Researcher: The target is a YbgC/FadM family acyl-CoA thioesterase from Betaproteobacteria: MQPAFHWPVRVYWEDTDAGGIVFYANYLKFFERARTEWLRSLGLSQRALRDASGGMFVVADSHVKYHRAARLDDLLVVTAQLKEVGQASMTILQQTLLKSEQISTLPAELLCDGSIRIGWVDGATLKPAKIPKNILEALQ

The starting binder is a nanobody: QLQLVESGGGLVQAGGSMRLSCAASRNIDLVEMGWHRQAPGKQRELVAKIFMGYISYADSVKGRFTISRDNTKNTVYLQMNSLKVEDTAVYYCAALDLPRWQTYWGQGTQVTVSS

Backbone model:
């Protein structure tokens, strides 16, 4: 497996419920931001890909486990790690970590993890299609 | 790779002021930057950190030290006022490149506060 990509996310008021903890569904949004920035780090702008190819990635399935809540103002580190790549889909392991107070990778507390499968689809029909070769090459 | 170069250390009398600088070799927009210090015979401790405008200080320096950054110069500053003999230490610039999840350290600069 390739090393995990990391992306910082600050928990904003909009991400929380009245108790000041992150609403569980918003972790999927954090995962999505990390995947977007991961692809960008590889030179893959999703708007440019859509414009050039007429296709796009969509989430096909998600399996998520919640361990501990994030709170307003927490600094999170959201990971994306490519696990498997097929012709029309890929599986990405993702974590949400609570950033420690130190300027270090330790300790980081695991708050949430997931296995996210994304598929490539034709933008007009939304039917599965092969992942463009330039995307597959960038992932290598 | 991120290289960090500290400057501005030296000798100062108690009650005086000093400003440390840490120049980074590349863009620091997504880099958590800060300062640690190590006094003789003691463990290295966090002094101050900054990331995208979010700032944290050790209790022992709150109100006396101010951290800031200039992203156009890829530089972080530590303004140290009302210095005490207890602030004597080697000060190390530290960085965490958040997307790469890697830490980097400067060589350190000596700050000596005389009574």
């Amino acid at each position: 497996m390739q090393p995990a990509f990391h992306w910082p996310v600050r928990v904003y008021w909009e991400d929380t419920d009245a108790g000041g903890i992150v609403f569980y569904a918003n972790y999927l949004k954090f995962f999505e931001r990390a995947r977007t920035e991961w692809l960008r780090s590889l030179g893959l702008s999703q708007r440019a890909l859509r414009d050039a190819s007429g296709g796009m990635f969509v989430v096909a399935d998600s399996h998520v486990k919640y361990h501990r809540a994030a709170r307003l103002d927490d600094l999170l580190v959201v990971t994306a790690q490519l696990k498997e790549v097929g012709q029309a889909s890929m599986t990405i392991l993702q974590q949400t970590l609570l950033k420690s107070e130190q300027i270090s990778t330790l300790p980081a507390e695991l708050l949430c993890d997931g296995s996210i499968r994304i598929g490539w689809v034709d933008g007009a029909t939304l039917k599965p299609a092969k992942i463009p070769k330039n995307i597959l090459e960038a992932l290598q | 790779q991120l290289q960090l170069v500290e400057s501005g250390g030296g000798l100062v009398q108690a009650g005086g002021s000093m400003r440390l600088s840490c120049a980074a070799s590349r863009n620091i927009d997504l880099v958590e930057m800060g300062w640690h210090r190590q006094a003789p015979g003691k463990q290295r401790e966090l002094v101050a950190k900054i990331f995208m405008g979010y700032i944290s200080y050790a209790d022992s320096v709150k109100g006396r030290f101010t951290i800031s950054r200039d992203n156009t110069k890829n530089t972080v500053y530590l303004q140290m006022n009302s210095l005490k003999v207890e602030d004597t230490a080697v000060y190390y610039c530290a960085a965490l490149d958040l997307p790469r999840w890697q830490t980097y350290w400067g060589q350190g600069t000596q700050v000596t506060v005389s009574s």

Where do they meet?

Modeller: At target strands carrying F5 to P8, R10, L75 and V77, and a target loop from K99 to L106. Numbering is sequential along each chain, with no antibody scheme. Structures and outcomes alike are computed: a prediction, not an assay, decides each verdict. Each variant is compared with its parent, the best design so far.

Researcher: I need a binder at least as good as the parent. Does L96P clear that bar?

Modeller: No, it is predicted to fall far short. In CDR3, L96 rests against target K99 and S104. With proline there is no reliable pose, perhaps because its ring restricts the backbone.

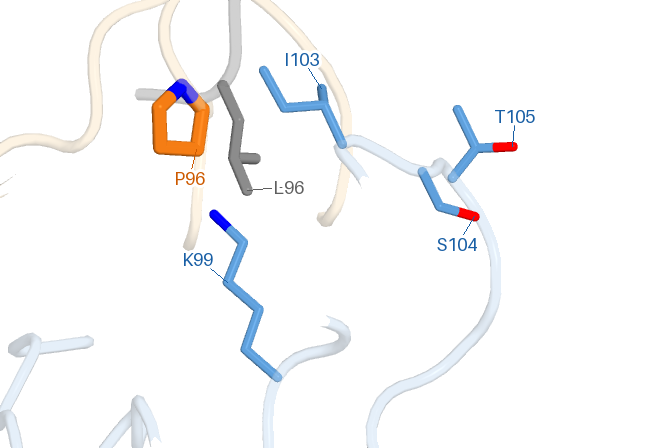
L96P near target K99 and S104, with the old side chain gray, the new one orange and target residues blue. Each close-up shows one of several predicted models, with close polar atoms joined by dashes; the description keeps to bonds found in a majority of the models.

Researcher: Should I expect P99F to boost binding?

Modeller: No, expect a steep decline. P99 in CDR3 touches target W7 and makes a backbone hydrogen bond with target H6. The variant cannot be placed confidently, so proline may help shape this loop.

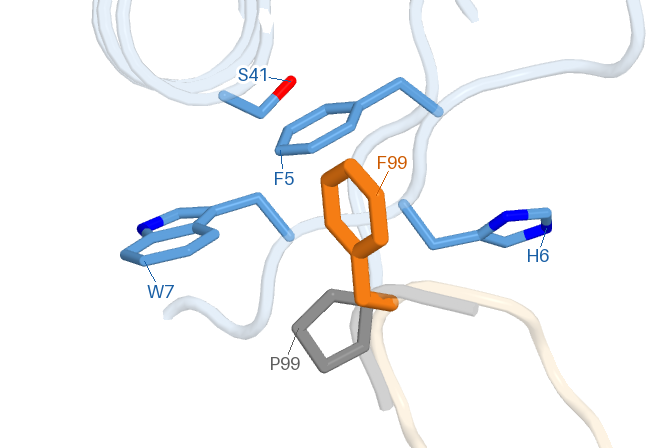
P99F laid onto the parent's pose, near target F5, H6 and W7.

Researcher: What is the expected affinity change for E32I with Y54G?

Modeller: A large decrease. E32 in CDR1 forms a salt bridge with target K99 and contacts target I103, while Y54 in CDR2 lies against target R10. Charge and ring disappear together, and either loss could explain why no dependable complex emerges.

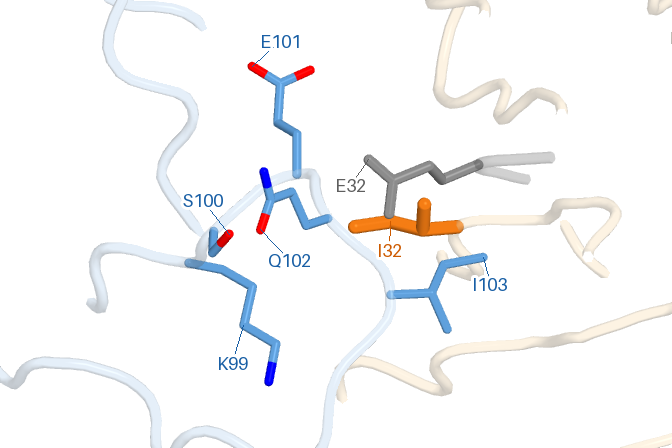
E32I beside the target loop from K99 to I103.

Researcher: Rate M33L as positive, negative or null for affinity.

Modeller: Null, by the prediction, so the parent stays. Both methionine and leucine at this CDR1 position only graze target I103.

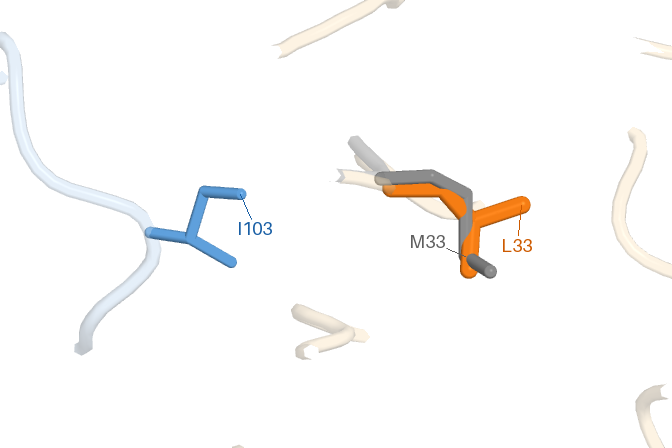
M33L near target I103.

Researcher: How would you classify the effect of E32V with W101N on binding?

Modeller: Sharply decreased, as modelled. W101 in CDR3 spreads across target H6, V77, K99 and T105. Asparagine offers much less surface, and valine cannot keep the binder's E32 salt bridge. The pose becomes uncertain, and the two effects cannot be separated.

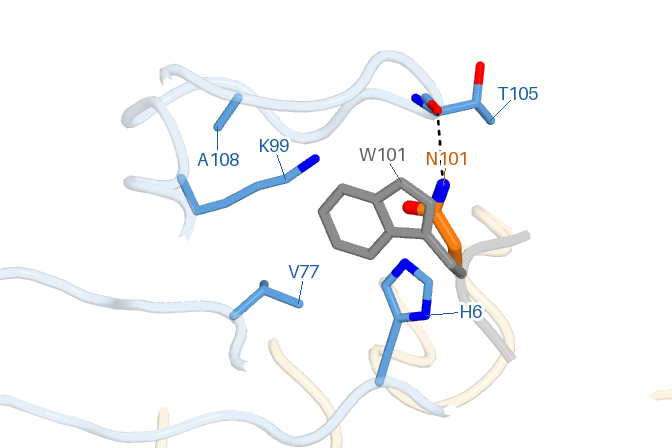
W101N among target H6, V77, K99 and T105.

Researcher: Does E32D with L98Y at least match the parent?

Modeller: Yes, it is predicted to surpass it, and both substitutions carry forward. In CDR3, L98 touches only target P8, whereas the larger tyrosine also reaches target V77 and K99. The shorter D32 loses the salt bridge and just brushes target I103. Binder K49 also no longer sits near the like charge of target K99. Broader packing or less repulsion may outweigh the lost bridge.

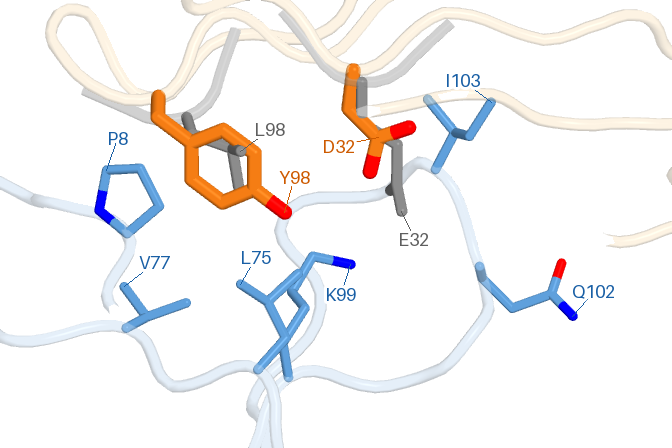
L98Y and E32D with target P8, V77, K99 and I103.

Researcher: Is Y98T likely to boost binding?

Modeller: No, expect a large decline. Threonine is probably too short and polar to replace tyrosine against target P8, V77 and K99, and the binder finds no convincing position.

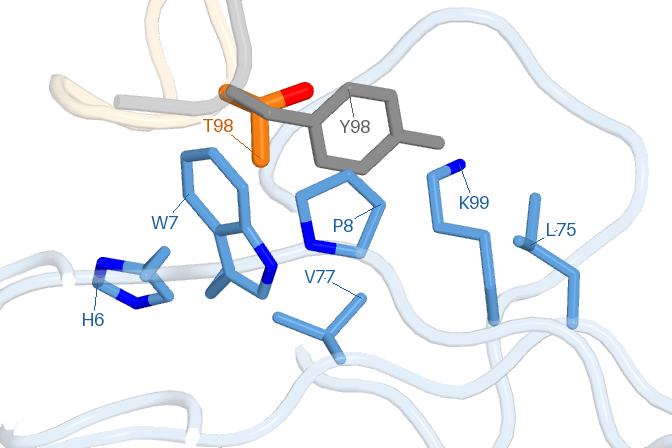
Y98T overlaid on the parent's pose, near target P8, V77 and K99.

Researcher: What affinity change is expected for Y98L with T103E?

Modeller: A decrease. Leucine keeps target P8 and K99 but loses V77. In CDR3, T103 simply touches target S104, while glutamate packs against and hydrogen-bonds to target S104 and T105. Binder D32 gains a salt bridge with target K99, and binder L96 reaches target I103, but binder K49 is again near target K99. That repulsion or the lost ring may offset the gains, though the contacts do not settle it.

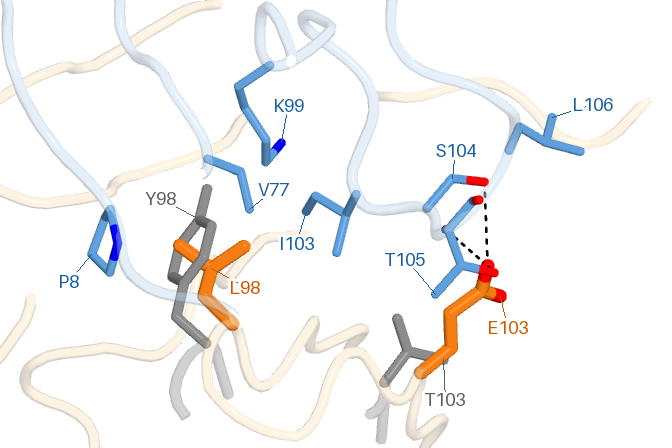
Y98L and T103E with target P8, K99, S104 and T105.

Researcher: Is Y98N positive, negative or null for affinity?

Modeller: Strongly negative in the prediction. No trustworthy pose remains to replace tyrosine's contacts. A small polar amide probably suits the nonpolar target P8 and V77 poorly.

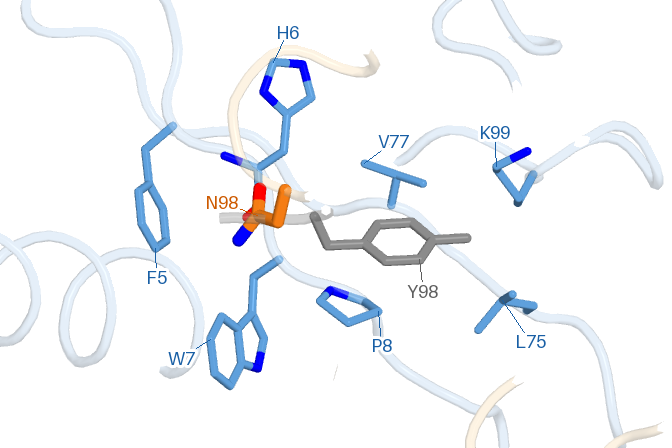
Y98N superimposed on the parent's pose, near target P8, V77 and K99.

Researcher: Classify binding for G34L with W101T: increased, decreased or unchanged?

Modeller: Greatly decreased, as computed. In this parent, W101 hydrogen-bonds to target H6 and lies against target H6, V77 and T105, while G34 in CDR1 skims target I103. The variant's placement is unresolved. Losing the indole, crowding from leucine, or both could be responsible.

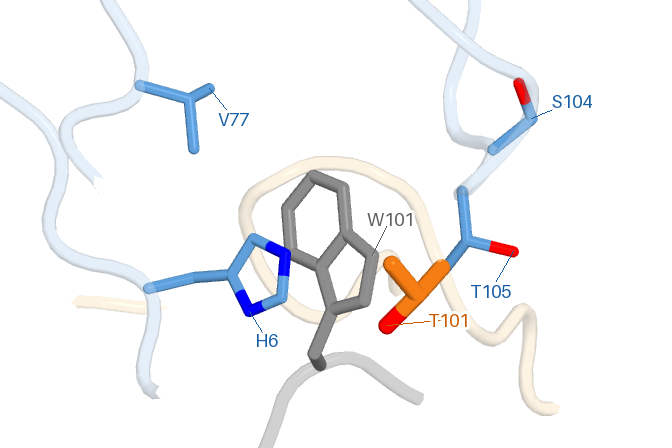
W101T set on the parent's pose, near target H6, V77 and T105.

Researcher: Does F51Y hold up to the parent?

Modeller: No, it is predicted to fall far below it. F51 in CDR2 sits against target P8 and L75. Tyrosine adds only a hydroxyl, yet leaves no reliable pose. Burying that polar group against nonpolar side chains may be costly.

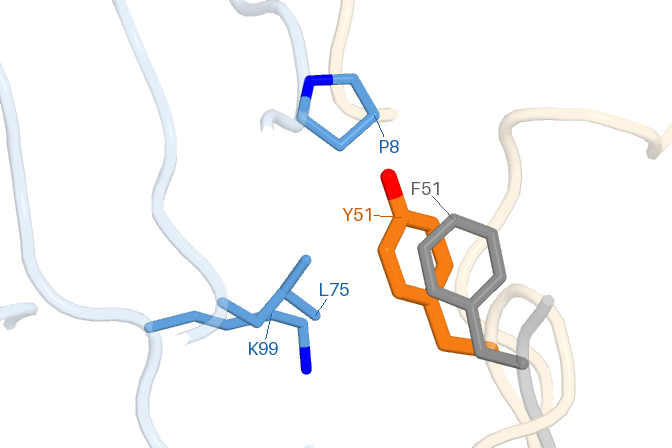
F51Y beside target P8, L75 and K99.

Researcher: Should I expect a boost from D32E?

Modeller: Yes, a boost is predicted, and this becomes the parent. Glutamate's extra methylene restores the salt bridge with target K99 and the packing against target I103. The design now differs from the start only by L98Y, which suggests that tyrosine supplies the earlier gain despite aspartate.

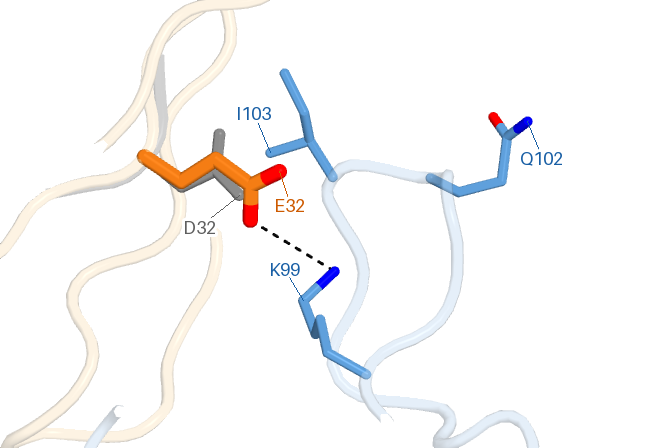
D32E with target K99, Q102 and I103.

Researcher: What is the expected affinity change for Y98I with T103E?

Modeller: An increase, and both carry forward. Tyrosine here touches target P8 and K99, while isoleucine touches target H6 and P8. Binder E103 again adds hydrogen bonds to target S104 and T105, including the T105 backbone. Elsewhere, binder L96 gains target S104, binder M52 leaves target P8, and binder W101 loses its hydrogen bond to target H6. The new bonds plausibly help, but T103E also appears in a losing pair, so neither substitution earns the credit alone.

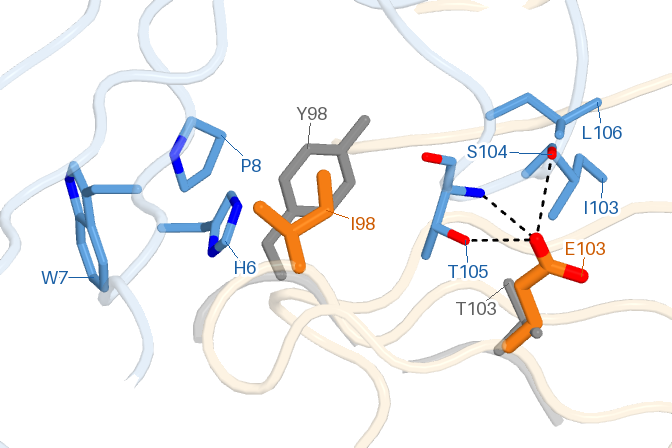
Y98I and T103E with target H6, P8, S104 and T105.

Researcher: How do you rate P99R with E103D for affinity?

Modeller: Very negative, as modelled. Binder P99 now rests on target F5 and W7. Arginine puts a flexible, charged chain there, and aspartate may be too short to keep glutamate's bonds to target S104 and T105. With no credible pose, either explanation is tentative.

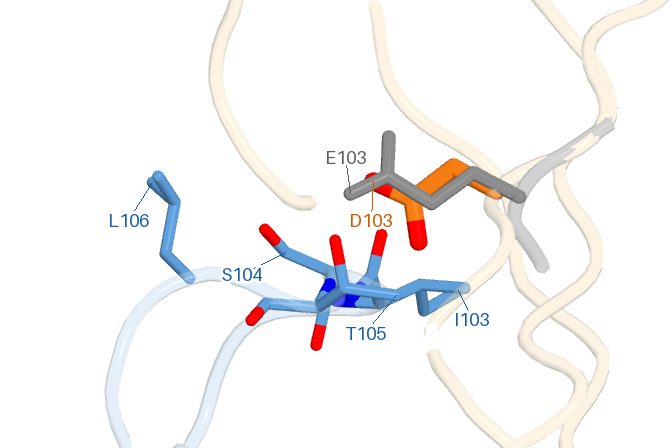
E103D laid onto the parent's pose, near target S104 and T105.

Researcher: And how would you classify E32R with Y54V?

Modeller: Predicted binding is much decreased. Arginine puts a positive charge where glutamate pairs with target K99, and valine removes the ring lying against target R10. The complex is uncertain, and repulsion and lost packing may both contribute.

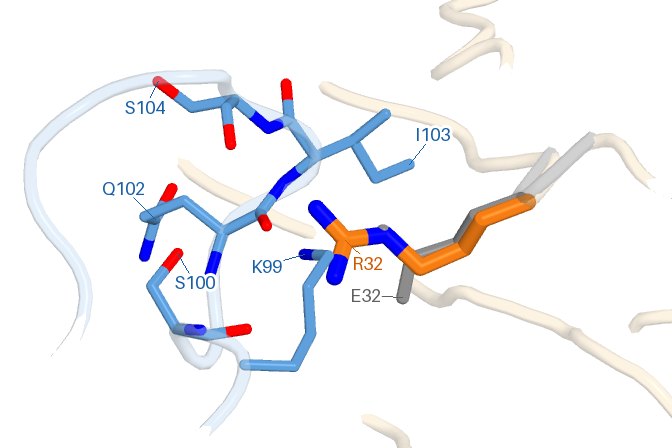
E32R overlaid on the parent's pose, near target K99 and I103.

Researcher: Is P99D at least as good as the parent?

Modeller: No, it is expected to fall far short. Aspartate replaces proline's packing against target F5 and W7 with a charge, and no clear pose results. Since phenylalanine also fares badly, proline's shape probably matters beyond its nonpolar character.

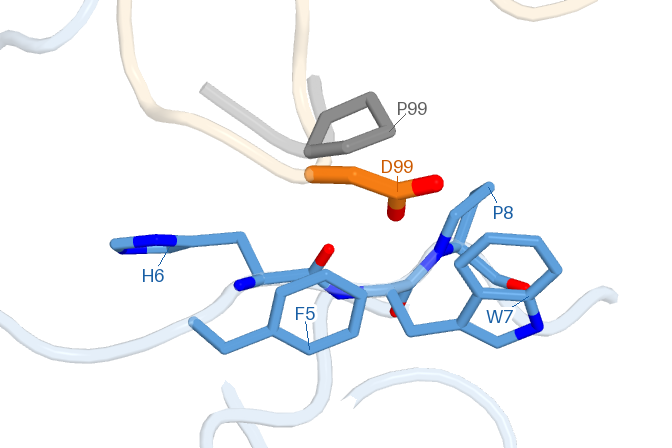
P99D set on the parent's pose, near target F5 and W7.

Researcher: Which design ranks best overall?

Modeller: The one carrying L98I and T103E relative to the start. It ranks far above the start, with a moderately confident predicted interface. Its sequence is: QLQLVESGGGLVQAGGSMRLSCAASRNIDLVEMGWHRQAPGKQRELVAKIFMGYISYADSVKGRFTISRDNTKNTVYLQMNSLKVEDTAVYYCAALDIPRWQEYWGQGTQVTVSS

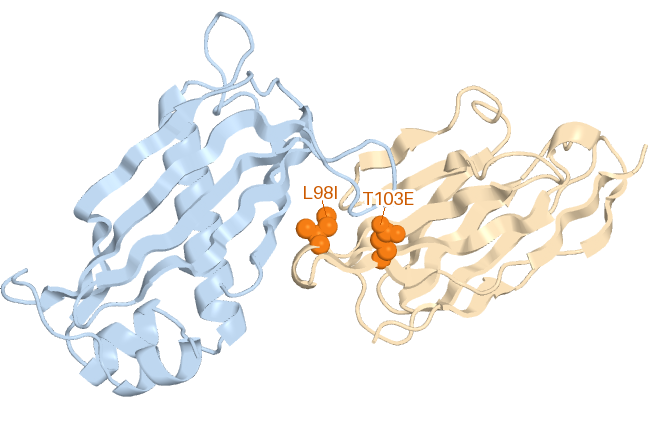
The final complex, with the target pale blue, the binder pale orange, and the L98I and T103E side chains as orange spheres.

Researcher: What does this target want from a binder?

Modeller: Along the target strands, the predictions favor nonpolar packing: binder F51 on P8 and L75, binder P99 on F5 and W7, and binder W101 on H6 and V77. Binder position 98 favors a substantial hydrophobic side chain, either tyrosine or isoleucine paired with binder E103. Binder Y54 covers target R10, though its contribution, like that of W101, is never isolated.

At the target loop, they favor glutamate's reach, with binder E32 meeting K99 and, less certainly, binder E103 meeting S104 and T105. Binder L96 lies against this loop too, and binder H36, L46, K49 and A94 surround target I103.

In the binder, the predictions argue against proline at 96, small polar residues at 98, a hydroxyl on F51, shortening E32 and replacing P99.